Designing an antibody against a Mg chelatase-related domain

Target sequence: MDRIDLRVQVEPVGRVDMARNELGESSQVIRERVIAARQVAEKRFAGMGWSLNSQIPARALRSTFQPERGAMNFLHDELDREHITARGLHKIIRTSWSFADLHGHSVPTMQDVQDAHAMRGKVEA

Starting antibody Fv: VH: QVQLVQSGAEVKKPGASVKVSCKASGYTFSKYAHTWVRQAPGQGLEWMGWISAHLDFFNYAQRLQGRVTMTTDTSTSTAYMELRSLRSDDTAVYYCARQAYDRDNYYVSYFDPWGQGTLVTVSS VL: DIQMTQSPSSLSASVGDRVTITCRASQSIRISLNWYQQKPGKAPKLLISAASTLQSGVPSRFSGSGSGTDFTLTISSLQPDDFATYYCQQSLRTTDTFGQGTKLEIK

The target is the Mg chelatase-related protein C-terminal domain-containing protein of Actinobacteria bacterium BACL15 MAG-120619-bin91. The site is mostly helical, with charged Arg69, Asp77 and Asp80, hydrophobic Met72, Leu79, Leu89 and Ile93, and a loop bearing Gln66 and Glu68.

Binder residues are marked VH or VL and numbered sequentially along each chain; unmarked residues are the target's. Each design is compared with the incumbent, the best so far. All structures and binding effects are a model's predictions, not measurements.

1. Q: Does VL Asp96→Gly in CDR-L3 disrupt association with the target? A: Yes, severe disruption is predicted. The aspartate forms a salt bridge with Arg69, which glycine cannot, and the model finds no reliable placement. The charge pair probably anchors this loop.

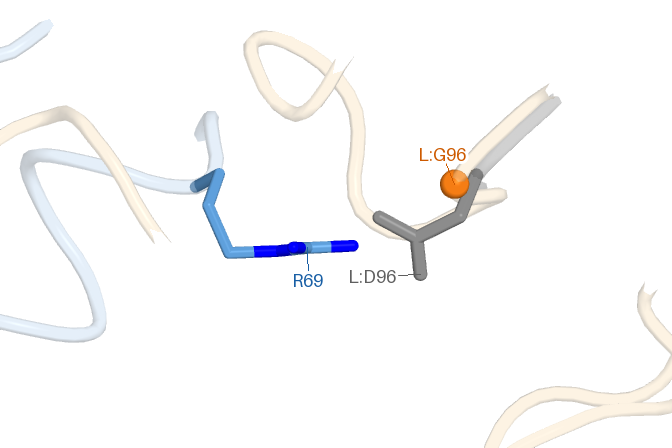
VL Asp96→Gly on the earlier pose near Arg69, with the old side chain gray, the new orange and target residues blue. In every panel, a dashed line is a polar contact in that particular model; some don't hold up in repeat predictions, and the text doesn't count them.

2. Q: Predict the consequence of VH Phe57→Val in CDR-H2 for target engagement. A: Probably far weaker engagement. The ring nestles among Arg62, Gln66, Met72, Leu89 and Ile93. With valine the pose is uncertain, perhaps because it is too short for this largely hydrophobic pocket.

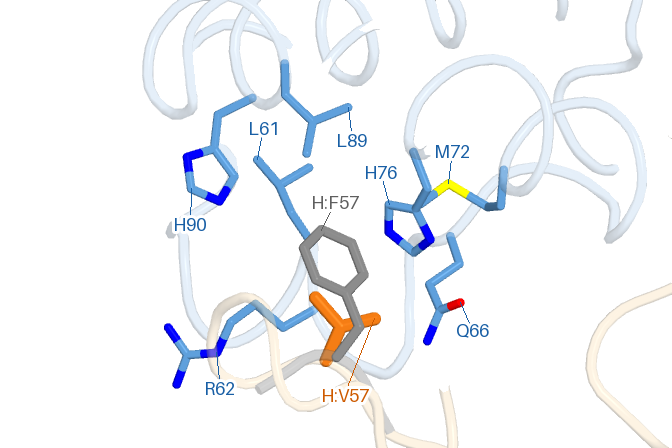
VH Phe57→Val on the earlier pose, near Arg62, Met72 and Leu89.

3. Q: If the incumbent acquires VH Phe57→Tyr, which way would binding move? A: Sharply downward, most likely. No dependable pose emerges. Tyrosine keeps the ring but adds a hydroxyl, which may lack room or a polar partner near Met72 and Ile93.

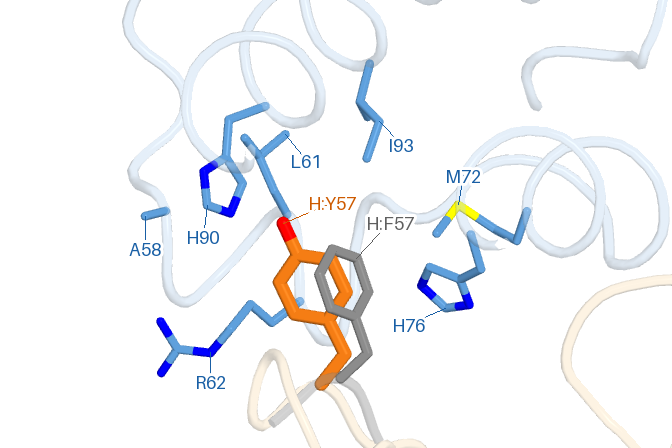
VH Phe57→Tyr on the earlier pose, near Met72, His90 and Ile93.

4. Q: Rate VH Phe57→Leu with VL Leu92→Val in CDR-L3 for binding. A: Neutral, most likely, so the incumbent stays. VH Leu57 retains only the Arg62 contact. VL Val92 keeps the backbone hydrogen bond to Arg69 and meets Glu68, while VH Gln99 gains a hydrogen bond to Arg69. These gains may offset the emptier pocket.

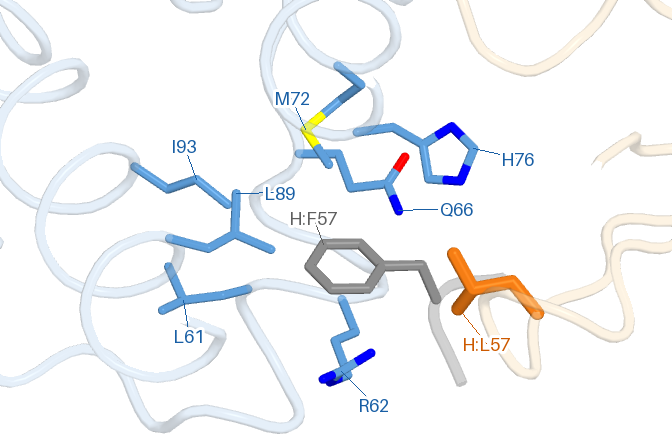
VH Phe57→Leu near Arg62, Met72 and Leu89.

5. Q: Do VH Leu55→His in CDR-H2 and VL Leu92→Gly disrupt association? A: Yes, the predicted disruption is severe. VH Leu55 lies against Leu79, Ala86 and Leu89, and VL Leu92 bonds to Arg69 through its backbone. Afterward the placement is unreliable. Polar histidine may suit that patch poorly, or glycine may loosen CDR-L3.

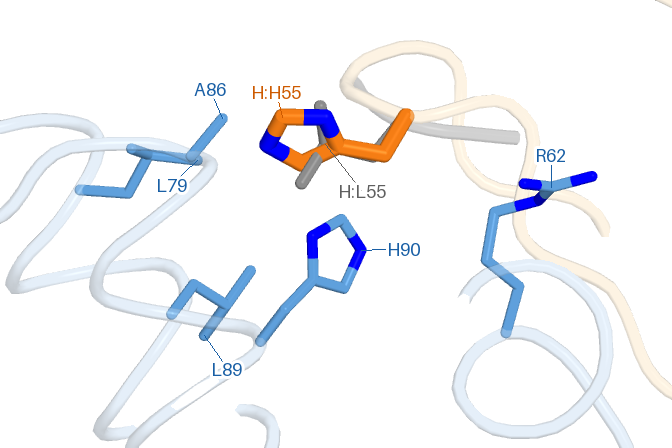
VH Leu55→His on the earlier pose, near Leu79, Ala86 and Leu89.

6. Q: Predict the consequence of VH Lys31→Gly in CDR-H1 with VL Asp96→Glu. A: Probably much weaker engagement. The original residues form salt bridges with Asp80 and Arg69 respectively. Glycine removes one charge, glutamate extends the other, and no trustworthy pose remains. Either could be responsible.

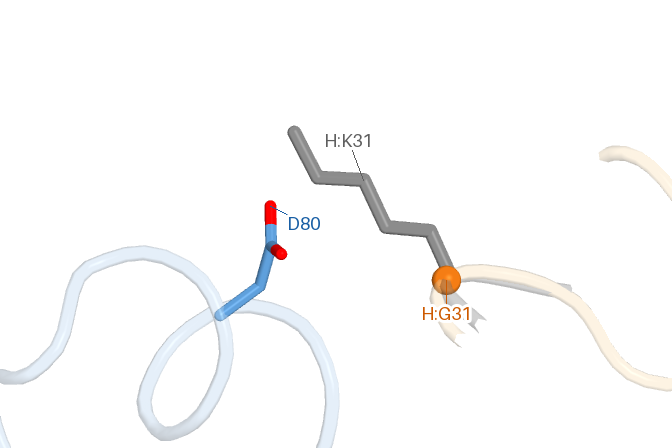
VH Lys31→Gly on the earlier pose, near Asp80.

7. Q: If the incumbent acquires VH His54→Phe in CDR-H2, which way would binding move? A: Strongly upward, most likely, making this the new incumbent. Histidine touches Leu79, while phenylalanine covers both Leu79 and His76. VH Lys31 also gains a backbone hydrogen bond to His76. The nonpolar ring plausibly fits this helix face better.

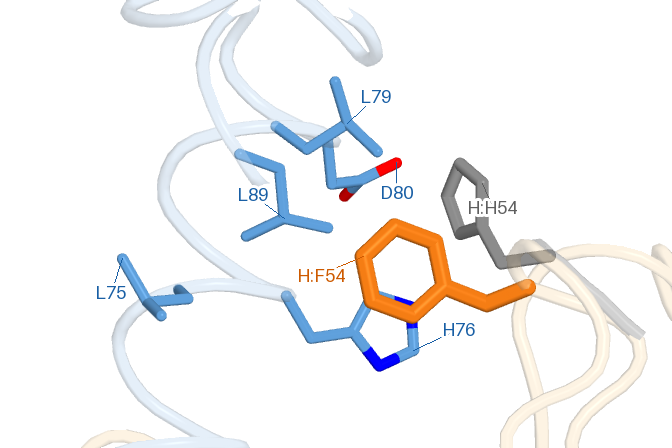
VH His54→Phe near His76, Leu79 and Asp80.

8. Q: Rate VH Ser109→Tyr in CDR-H3 with VL Leu92→Phe. A: Harmful to binding, most likely. VH Tyr109 still rests against Arg69 but loses serine's hydrogen bond to Asn73. VL position 92 goes from grazing Arg69 to no lasting contact, and VL Arg93 loses its backbone bond to Arg69. The added bulk may disturb this polar network.

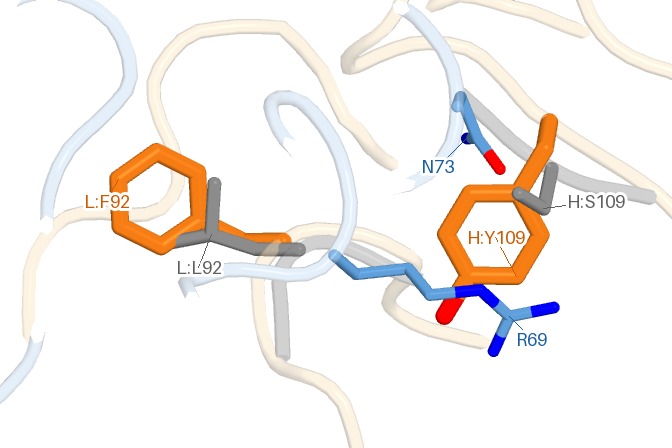
VH Ser109→Tyr and VL Leu92→Phe near Arg69 and Asn73.

9. Q: Does VH Leu55→Gly disrupt association? A: Yes, severely, in the prediction. Leucine here contacts Ala86 and Leu89, and with glycine the model cannot settle on a pose. Some side chain seems necessary, either to cover the patch or to restrain the loop.

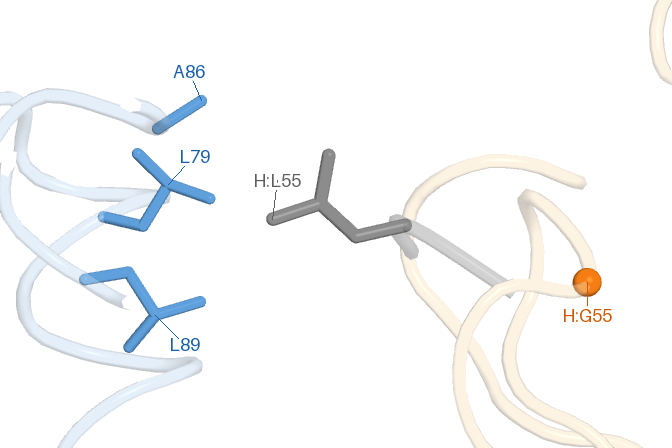
VH Leu55→Gly on the earlier pose, near Leu79, Ala86 and Leu89.

10. Q: Predict the consequence of VH Phe54→Gly with VH Asp56→Glu, both in CDR-H2. A: Probably no change in engagement, and the incumbent stays. Glycine gives up the His76 and Leu79 contacts, while glutamate, like aspartate, only brushes Arg62. The contacts do not explain why losing the ring costs so little.

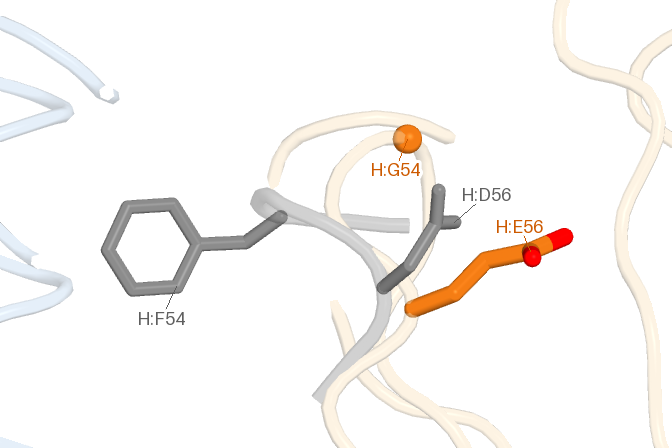
VH Phe54→Gly and VH Asp56→Glu, with the old binder laid onto the new pose and no target residue close enough to draw.

11. Q: If the incumbent acquires VH Arg103→Asp in CDR-H3, which way would binding move? A: Steeply downward, most likely. Arginine forms salt bridges with Asp77 and Asp80, despite nearby Arg81. Aspartate leaves the pose in doubt, presumably because attraction to these acids becomes repulsion.

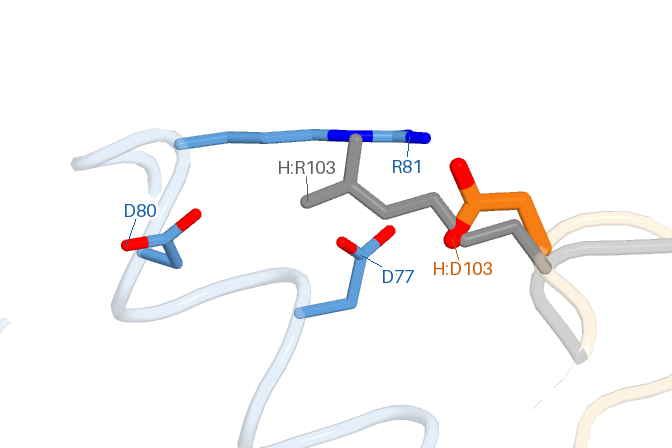
VH Arg103→Asp near Asp77, Asp80 and Arg81.

12. Q: Rate VH Tyr32→Phe in CDR-H1 with VH Phe58→Leu in CDR-H2. A: Neutral for binding, most likely, so neither is kept. VH position 32 loses only a faint touch on His76. VH Leu58 leans on Arg62 instead of Ser63 but preserves the backbone hydrogen bonds to Arg62 and Gln66, which need no aromatic ring.

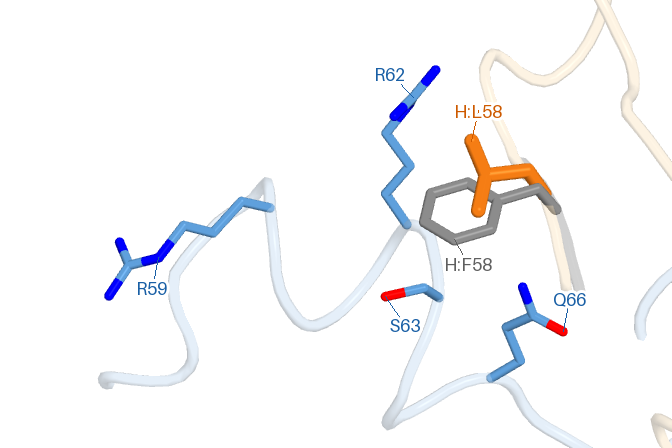
VH Phe58→Leu near Arg62, Ser63 and Gln66.

13. Q: Do VH Asp104→Arg and VH Val108→Tyr, both in CDR-H3, disrupt association? A: No, association is predicted to improve, and both join the incumbent. Neither new residue steadily contacts the target; previously, only the valine skimmed Asn73. Elsewhere, VL Arg30 gains a salt bridge with Glu68, and VH Trp50 and VH Gln99 meet Arg69. The benefit may be indirect, through loop shape, and cannot be assigned to either change.

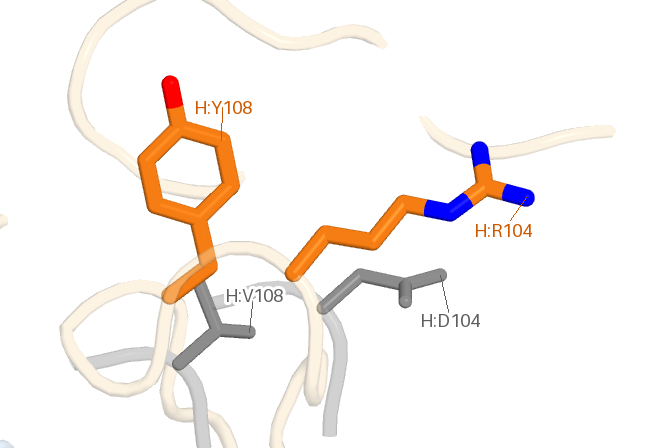
VH Val108→Tyr and VH Asp104→Arg, with no target residue close enough to draw.

14. Q: Predict the consequence of VH Phe58→Gln with VL Leu92→Trp. A: Probably weaker engagement. Glutamine keeps the backbone bond to Arg62 but loses the Gln66 bond and Ser63 contact. Tryptophan preserves leucine's contacts with Glu68 and Arg69, yet the salt bridge from VL Arg30 to Glu68 disappears. Either change could account for the decline.

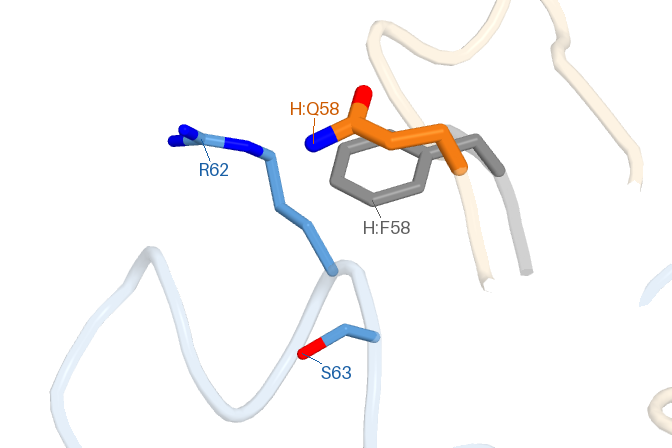
VH Phe58→Gln near Arg62 and Ser63.

15. Q: If the incumbent acquires VH Leu55→Thr and, in CDR-H3, VH Ala100→Asn, which way would binding move? A: Upward, most likely, and both are carried forward. Threonine trades leucine's contacts with Leu79, Ala86 and Leu89 for a light touch on His76 and Leu79. VH position 100 makes no steady contact before or after. Meanwhile VH Phe54 reaches Asp80, VH Phe57 regains Gln66 and VH Phe58 meets Arg59. CDR-H2 may seat better, though neither change is tested alone.

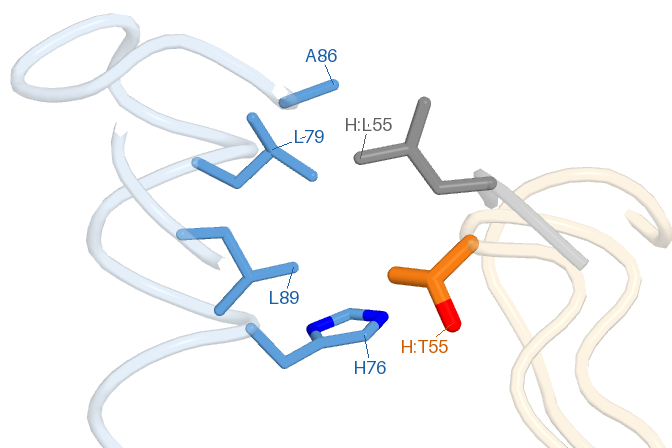
VH Leu55→Thr near His76, Leu79 and Leu89.

16. Q: Rate VH Phe54→Trp with VH Phe57→Met. A: Very harmful to binding, most likely. VH Phe54 covers His76, Leu79 and Asp80, and VH Phe57 fills the pocket around Met72 and Leu89. Their replacements give no credible pose. Tryptophan may be too bulky, or flexible methionine may fit the pocket poorly.

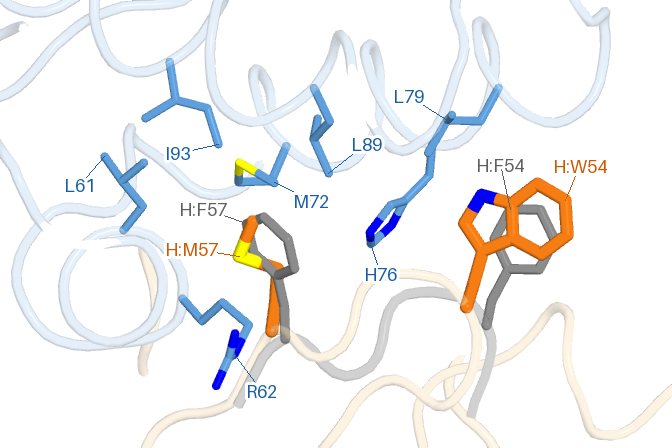
VH Phe57→Met and VH Phe54→Trp near Met72, His76, Leu79 and Leu89.

17. Q: Does VH Trp50→Pro in CDR-H2 disrupt association? A: Yes, severe disruption is expected. Tryptophan rests against Gln66, and with proline the placement becomes uncertain. Proline removes the broad ring and may also distort the strand supporting the loop.

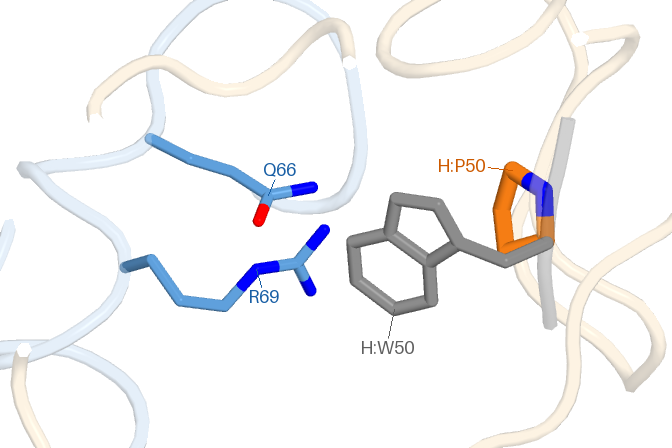
VH Trp50→Pro on the earlier pose, near Gln66 and Arg69.

The best is design 15, confidently modelled and predicted to bind far better than the start. It carries VH His54→Phe, Leu55→Thr, Ala100→Asn, Asp104→Arg and Val108→Tyr.

Final sequence: VH: QVQLVQSGAEVKKPGASVKVSCKASGYTFSKYAHTWVRQAPGQGLEWMGWISAFTDFFNYAQRLQGRVTMTTDTSTSTAYMELRSLRSDDTAVYYCARQNYDRRNYYYSYFDPWGQGTLVTVSS VL: DIQMTQSPSSLSASVGDRVTITCRASQSIRISLNWYQQKPGKAPKLLISAASTLQSGVPSRFSGSGSGTDFTLTISSLQPDDFATYYCQQSLRTTDTFGQGTKLEIK

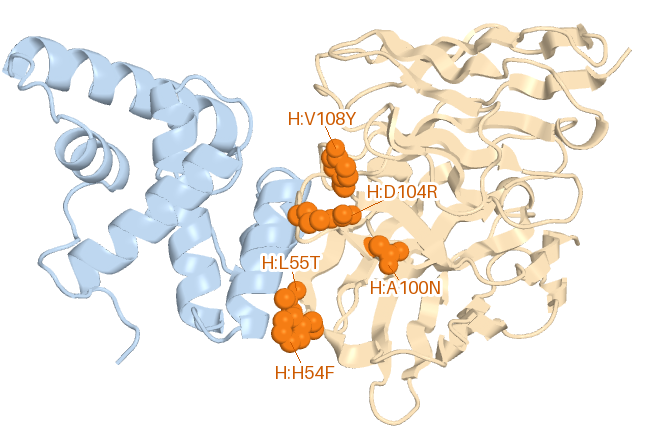
The final complex, with the target pale blue, the binder pale orange and side chains that differ from the start as orange spheres.

The predictions favor complementary charges: aspartate at VL 96 for Arg69, and arginine at VH 103 for Asp77 and Asp80. VH Lys31 and VL Arg30 add salt bridges to Asp80 and Glu68. VH Tyr101, Tyr106 and Tyr107 supply further contacts and hydrogen bonds, but remain untested.

In CDR-H2, the predictions favor tryptophan at VH 50 and phenylalanine at VH 54 and 57, although paired changes tolerate glycine at 54 and leucine at 57. VH 55 accommodates leucine or threonine, and VH 58 phenylalanine or leucine, with its backbone bonds intact.

They argue against valine or tyrosine at VH 57, glycine at VH 55 or VL 96, proline at VH 50 and an acid at VH 103. Aromatics at VL 92 are also suspect, though seen only in paired changes.